# Side-chain replacements in a nanobody directed at a DUF721 domain-containing protein

The target is a DUF721 domain-containing protein from Bacteroidia.

Target sequence: MAGTNERKLGDLIKEFIRNHRLEDKITETRIMSSWEKVMGSSIALYTDHISIRKRTLIVKLRSSVLRNELHYAKKKIIRMINEELGTEAIDEVDFR

Starting nanobody, numbered sequentially rather than by an antibody scheme: QVQLVESGGGLVQAGGSLRLSCAVSGRTSRVNIMGWFRQAPGKEREFVAGISWEGGTTYVADSAKGRFTISRDNAKNSVYLQMDSLKPEDTALYYCAASTSFNSLGIKDAGSYDYWGQGTQVTVSS

Predicted starting complex, target first:
């Protein structure tokens, strides 16, 4: 009884971790894909990292010129990214 | 799909002024960069002025600096090129162009633009 329950719990925990990692990969891939579709391949090439944390789209860009220009487009970028993702996933963008 | 219609071209004497207009229609929310280019007979199309839509940052070619001003009107979905102190060498077919790219680093490159108008002729007589 105890050994069987522990094995099932361990399997459920392992499956949860695997599914969570897969969901993270899917979300990260969706974010980068959506970013490239909205912003274009040239800006995607300047993008070192992109992620969502606490409804903030965090974007690491290699170009200070692009960071400055995109700062003025934050509201538009938020709207277009959410539209592409099909949900209100973000309400802020942080360019680093 | 974005459509661009230029207007305001014509014949003007050297030292005069013209204001070119570009009306943007269709999926205007997708437009992020606008530019004016010109092409004289036998010459390559060259950048004149450009503007980033959201930030309003303007770019003007050296040949036009101090004489030409680009501006936009969000309510009318229009971009303007105010051309002052016109010279005979400004004679050309002027094109309005639009890009769905956010990348303003390419604003002076004609290859960065997805949509083009038909052009409006500007002729400056001496």

All structures and binding effects described here are inferred by computation, not observed experimentally.

## Trial 1. p.Ser104Arg

With p.Ser104Arg, predicted binding drops relative to the starting design, which serves as the first reference. Binder Ser104, in CDR3, rests against target Glu69. Arginine could in principle pair with that carboxylate, but the variant cannot be placed reliably, perhaps because the side chain is too long for the site.

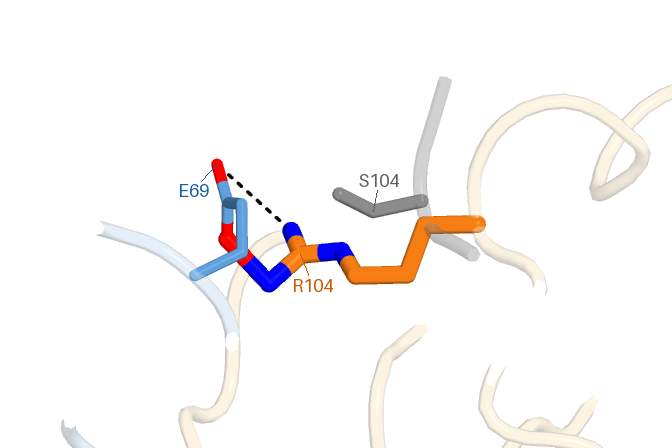
The p.Ser104Arg replacement, with the old side chain in gray, the new one in orange and target Glu69 in blue. Only one of the repeated predictions is pictured each time, with dashes for its possible hydrogen bonds; some don't hold up in repeat predictions, and the text doesn't count them.

## Trial 2. p.Gly55Glu

Once p.Gly55Glu is adopted, the binder is predicted to hold the target far more loosely. Binder Gly55, in CDR2, only grazes target Tyr72. The variant's binding geometry is unresolved, but added bulk and a negative charge near target Glu69 are plausible causes.

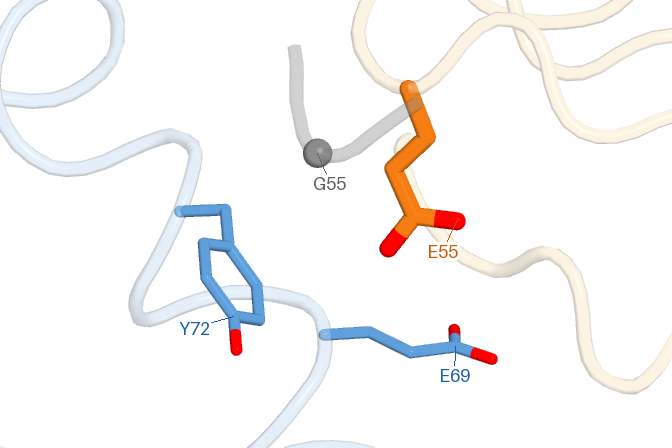
The p.Gly55Glu replacement with target Glu69 and Tyr72.

## Trial 3. p.Gly55Phe and p.Asn103Phe

The combination of p.Gly55Phe and p.Asn103Phe probably loses affinity. In the reference, binder Asn103 of CDR3 hydrogen-bonds to target Ser42 and lies against Ile43. Phenylalanine cannot make that side-chain bond, and a second ring at binder position 55 may crowd the interface. No dependable complex emerges, and either replacement could be responsible.

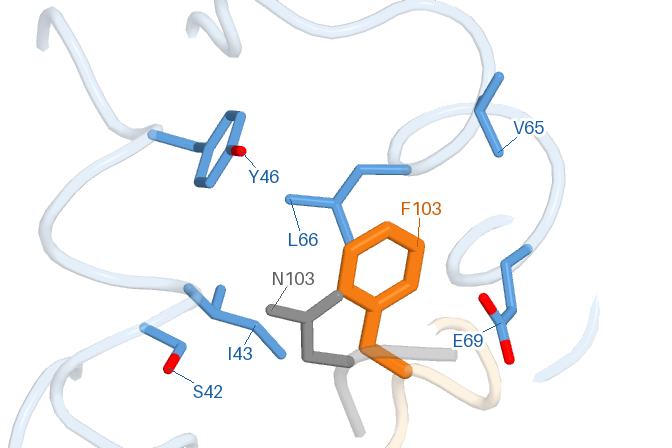
The p.Asn103Phe replacement with target Ser42, Ile43, Tyr46, Val65, Leu66 and Glu69.

## Trial 4. p.Ser101Lys

Against the target, p.Ser101Lys makes for a worse predicted binder. Binder Ser101, in CDR3, has only glancing contact with target Met39 and Ser42. The variant's position is uncertain, although a long, charged lysine may fit poorly here, with target Lys37 nearby.

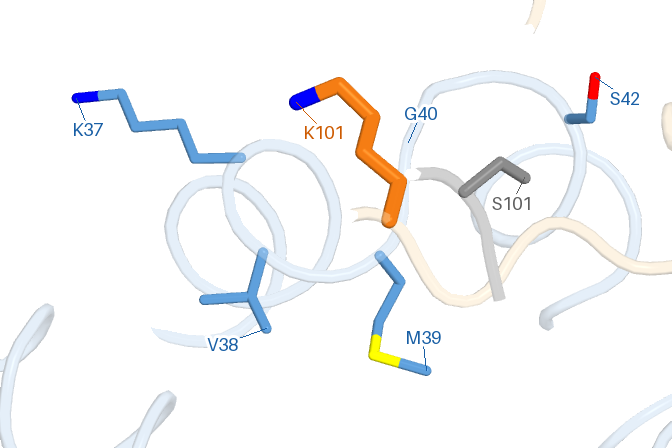
The p.Ser101Lys replacement with target Lys37, Val38, Met39, Gly40 and Ser42.

## Trial 5. p.Glu54Tyr and p.Phe102Leu

If the binder takes on p.Glu54Tyr and p.Phe102Leu, its engagement will likely be impaired. Binder Glu54, in CDR2, contacts target Ala73 and forms a salt bridge with Lys76. Binder Phe102, in CDR3, occupies a largely hydrophobic pocket formed by target Met39, Leu70, Ala73, Lys76, Ile77 and Met80. Removing the charge or shrinking the ring could each explain the loss, and the variant yields no reliable structure to distinguish them.

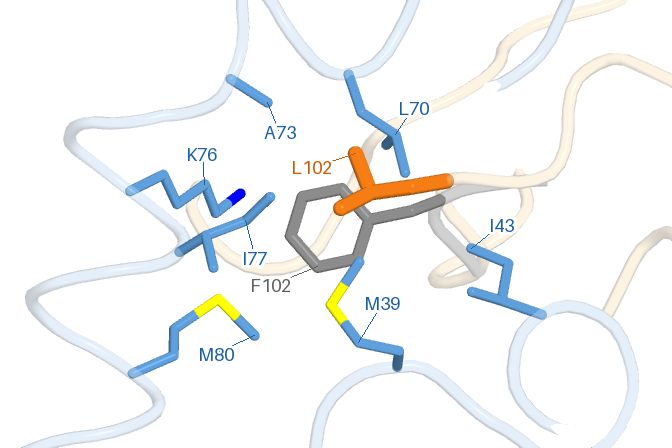
The p.Phe102Leu replacement with target Met39, Ile43, Leu70, Ala73, Lys76, Ile77 and Met80.

## Trial 6. p.Tyr59His and p.Ser104Arg

Taken together, p.Tyr59His and p.Ser104Arg appear to disfavor modelled binding. Binder Tyr59, in CDR2, hydrogen-bonds to target Glu69, which the shorter histidine may not reach. The variant's placement is doubtful, however, and the arginine is already unfavorable alone, so little can be concluded about histidine.

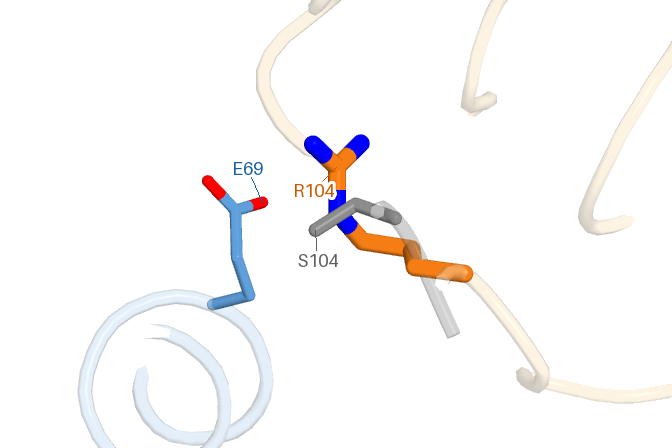
The p.Ser104Arg replacement with target Glu69.

## Trial 7. p.Gly55Ser

With p.Gly55Ser, binding to the target rises in the model. Where glycine only brushes target Tyr72, serine settles against the ring and hydrogen-bonds to target Glu69. This apparently outweighs the loss of close packing between binder Glu54 and target Lys76, whose salt bridge remains. A small hydroxyl seems to suit this position where glutamate does not. The variant becomes the reference.

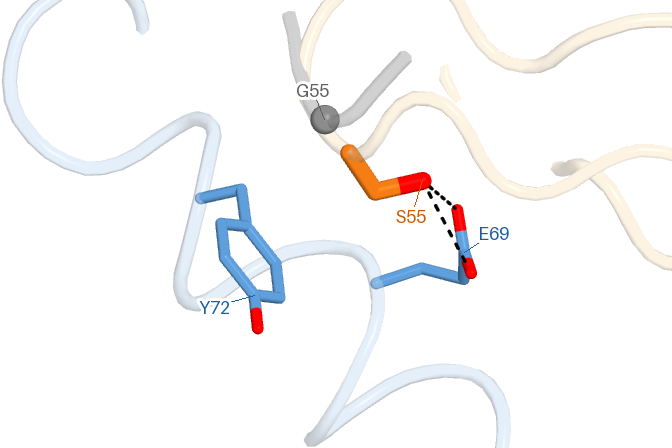
The p.Gly55Ser replacement with target Glu69 and Tyr72.

## Trial 8. p.Arg30Ile

Once p.Arg30Ile is introduced, the binder is expected to bind much as before. Binder Arg30, in CDR1, just reaches target Met80, and isoleucine makes no persistent contact, suggesting that this side chain contributes little. The reference retains arginine.

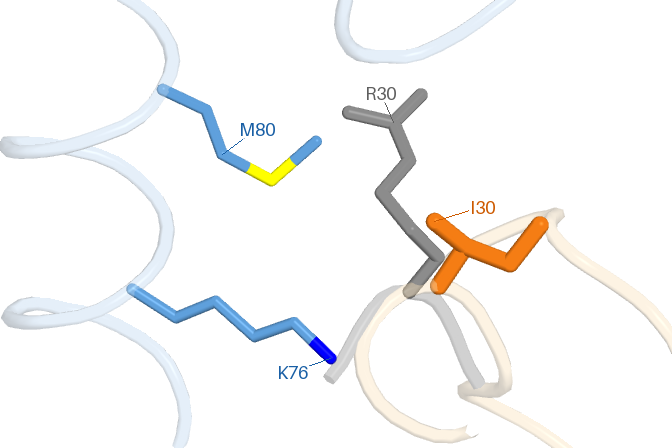
The p.Arg30Ile replacement with target Lys76 and Met80.

## Trial 9. p.Thr57Val and p.Phe102Met

The likely result of p.Thr57Val with p.Phe102Met is a loss in affinity. Binder Thr57, in CDR2, hydrogen-bonds to target Glu69, and valine keeps its shape but lacks the hydroxyl. Flexible methionine may also fill the target pocket less well than phenylalanine. The complex is poorly defined, and the two effects cannot be separated.

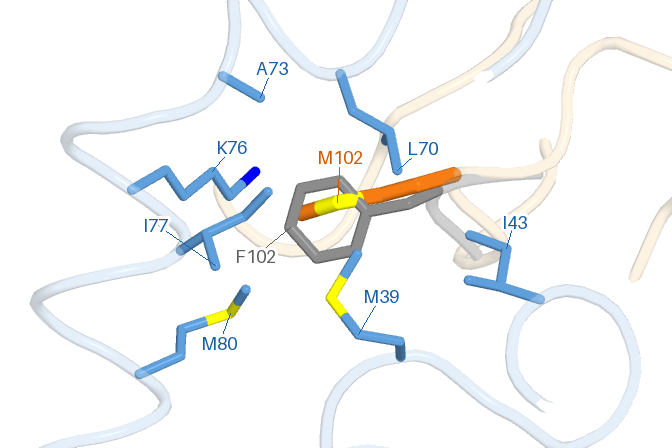
The p.Phe102Met replacement with target Met39, Ile43, Leu70, Ala73, Lys76, Ile77 and Met80.

## Trial 10. p.Ser29Arg

Against the target, p.Ser29Arg makes for an essentially unchanged binder in the prediction. This CDR1 residue hydrogen-bonds to target Lys76 through its backbone, so the bond survives. Arginine brings positive charge close to target Arg79, while binder Glu54 regains its packing against target Lys76, and these effects may offset each other. The replacement is not carried forward.

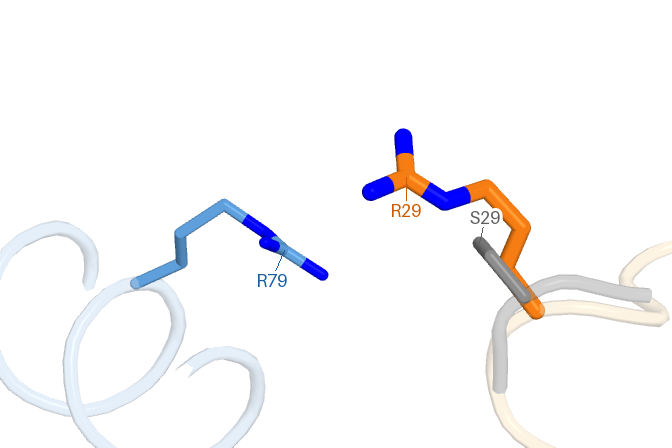
The p.Ser29Arg replacement with target Arg79.

## Trial 11. p.Phe102Tyr

If the binder takes on p.Phe102Tyr, its engagement will likely be severely impaired. Tyrosine adds only a hydroxyl to the ring seated among target Met39, Leu70, Ile77 and Met80, yet no credible binding arrangement remains. The pocket presumably lacks either room or a polar partner for that group.

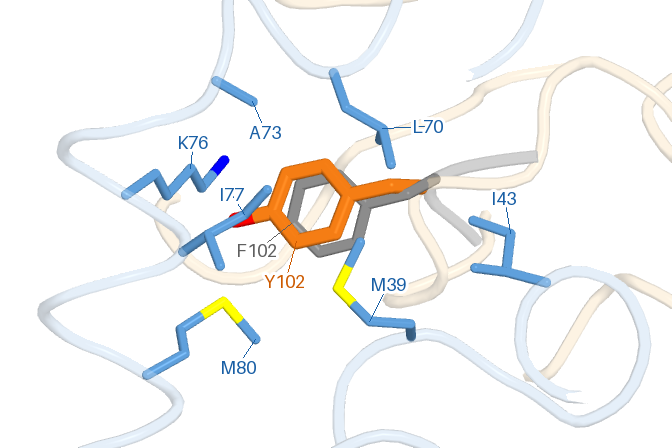
The p.Phe102Tyr replacement with target Met39, Ile43, Leu70, Ala73, Lys76, Ile77 and Met80.

## Trial 12. p.Phe102Gly

Taken on its own, p.Phe102Gly appears to disfavor predicted binding strongly. Glycine removes the ring altogether, and the variant cannot be positioned with confidence. An empty target pocket and a more flexible CDR3 are reasonable explanations.

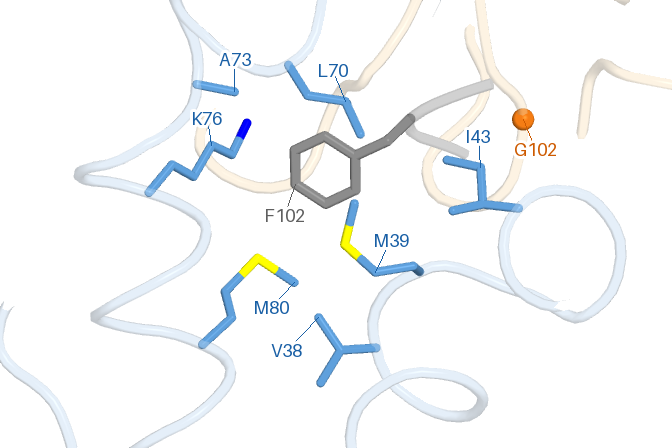
The p.Phe102Gly variant laid onto the earlier design's pose, with target Val38, Met39, Ile43, Leu70, Ala73, Lys76 and Met80.

## Trial 13. p.Ser104Asp

With p.Ser104Asp, modelled binding falls sharply. In the current reference, binder Ser104 lightly contacts target Leu66 and Glu69. The variant's geometry is unresolved, but aspartate would put a carboxylate beside both a hydrophobic residue and a like charge. Since arginine also fares poorly, the site may prefer a compact, uncharged side chain.

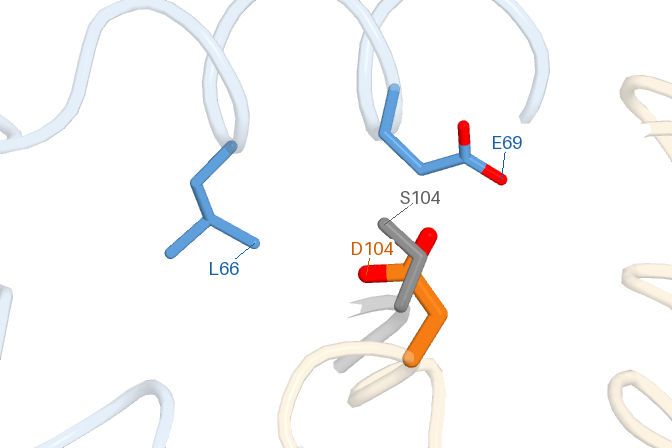
The p.Ser104Asp replacement with target Leu66 and Glu69.

## Trial 14. p.Glu54Asp and p.Asn103Phe

Once p.Glu54Asp and p.Asn103Phe are adopted, the binder is predicted to bind far more loosely. Binder Glu54 lies against target Tyr72 and Ala73 and pairs with Lys76, which the shorter aspartate may struggle to reach. Phenylalanine again replaces the amide that bonds to target Ser42 with a bulky ring. No trustworthy complex forms, and neither replacement is tested alone.

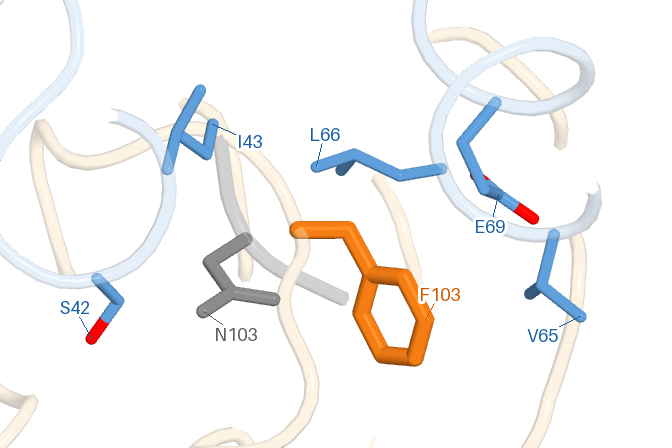
The p.Asn103Phe replacement with target Ser42, Ile43, Val65, Leu66 and Glu69.

## Trial 15. p.Asn103Thr

The p.Asn103Thr replacement probably makes no real difference to affinity. Threonine keeps the contact with target Ile43 but hydrogen-bonds to target Glu69 instead of Ser42. Binder Ser104 also gains backbone and side-chain bonds to that glutamate, while binder Ser52, Ser55 and Thr57 lose theirs. Bonding thus shifts from CDR2 to CDR3 without evident benefit, and the reference keeps asparagine.

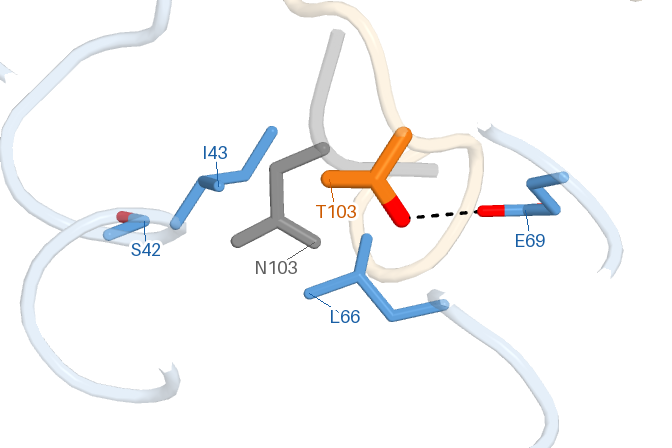
The p.Asn103Thr replacement with target Ser42, Ile43, Leu66 and Glu69.

## Trial 16. p.Ser29Asp and p.Ser104Val

Against the target, p.Ser29Asp with p.Ser104Val makes for a better predicted binder. Binder Asp29 preserves the backbone bond to target Lys76, and its charge may suit the basic surface around target Lys76 and Arg79. Binder Val104, compact and uncharged, sits more firmly against target Glu69 than serine does in the reference. The gain cannot be assigned to either alone, and both enter the new reference.

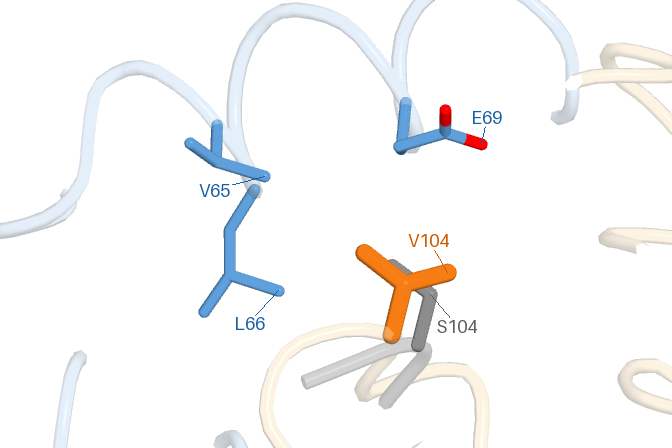
The p.Ser104Val replacement with target Val65, Leu66 and Glu69.

## Trial 17. p.Gly106Leu

If the binder takes on p.Gly106Leu, its engagement will likely be enhanced. Binder Gly106, in CDR3, has no lasting target contact, and leucine only skims target Ser42. So slight a contact hardly explains the gain, although replacing glycine might stiffen the loop. This variant becomes the reference.

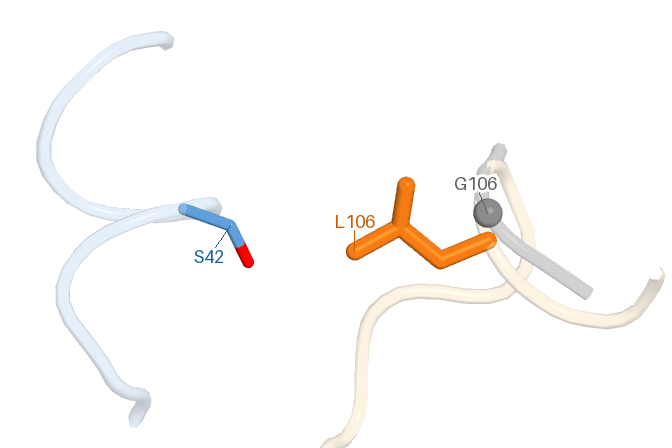
The p.Gly106Leu replacement with target Ser42.

## Trial 18. p.Thr57Ser and p.Thr100Asn

Taken together, p.Thr57Ser and p.Thr100Asn appear neutral for predicted binding. Binder Ser57 keeps the hydrogen bond to target Glu69, and binder position 100, in CDR3, makes no consistent contact as either residue. Binder Tyr59 recovers a bond to target Glu69 that the reference lacks, without a clear advantage. Neither replacement is retained.

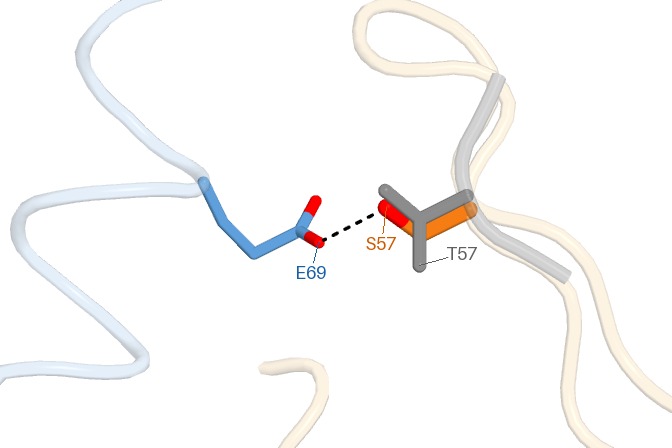
The p.Thr57Ser replacement with target Glu69.

## Trial 19. p.Thr57Ser

With p.Thr57Ser alone, binding holds steady in the model. Serine and threonine both hydrogen-bond to target Glu69, which suggests that the threonine methyl group is dispensable. The reference is unchanged.

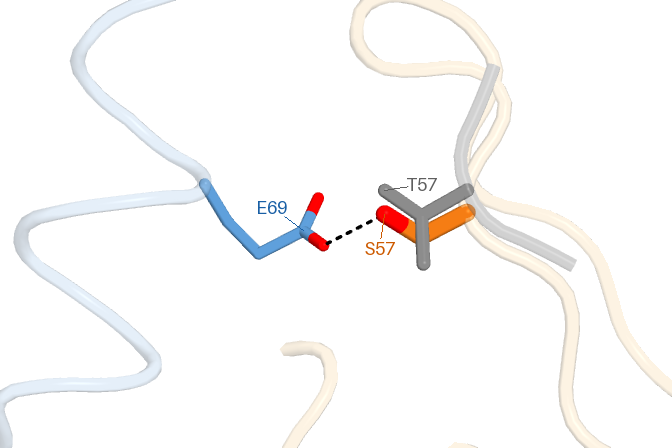
The p.Thr57Ser replacement, made alone, with target Glu69.

## The resulting design

The best design is that of trial 17, carrying p.Ser29Asp, p.Gly55Ser, p.Ser104Val and p.Gly106Leu. It is predicted to bind far better than the starting nanobody, although its interface is modelled with only moderate confidence.

Final sequence: QVQLVESGGGLVQAGGSLRLSCAVSGRTDRVNIMGWFRQAPGKEREFVAGISWESGTTYVADSAKGRFTISRDNAKNSVYLQMDSLKPEDTALYYCAASTSFNVLLIKDAGSYDYWGQGTQVTVSS

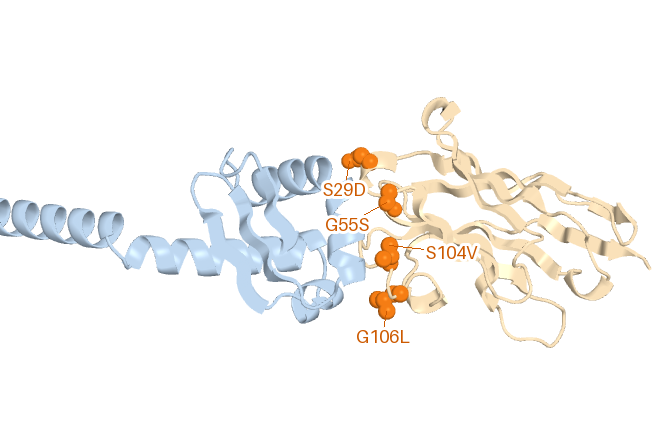
The final complex, with the target in pale blue, the binder in pale orange and the side chains that differ from the start as orange spheres.

## What the predictions favor against this target

The predictions favor phenylalanine at binder position 102, in the pocket between the target helices bearing Met39 and Leu70 to Met80. Tyrosine and glycine are strongly disfavored, and leucine and methionine fare poorly in the pairs tested. Nearby, binder Leu105, which is never varied, covers target Tyr46, Val65 and Leu66. Binder position 103 accepts asparagine or threonine against target Ile43, whereas both variants containing phenylalanine there lose predicted affinity.

Target Glu69 is best met by small hydroxyl-bearing side chains: binder Ser52, Ser55 and either threonine or serine at 57. Binder position 104 appears to need a compact, neutral residue such as valine, and leucine is preferred to glycine at 106 for reasons that remain unclear.

Target Lys76 is held by the backbone of binder residues 29 and 31 and by Asn32, and the side chains at binder positions 29 and 30 tolerate change. Binder Glu54 rests against target Tyr72 and Ala73, though its salt bridge is absent from the final model. The clearest changes to avoid are loss or hydroxylation of the binder's Phe102 ring, acidic residues at binder positions 55 and 104, and long basic residues at 101 and 104.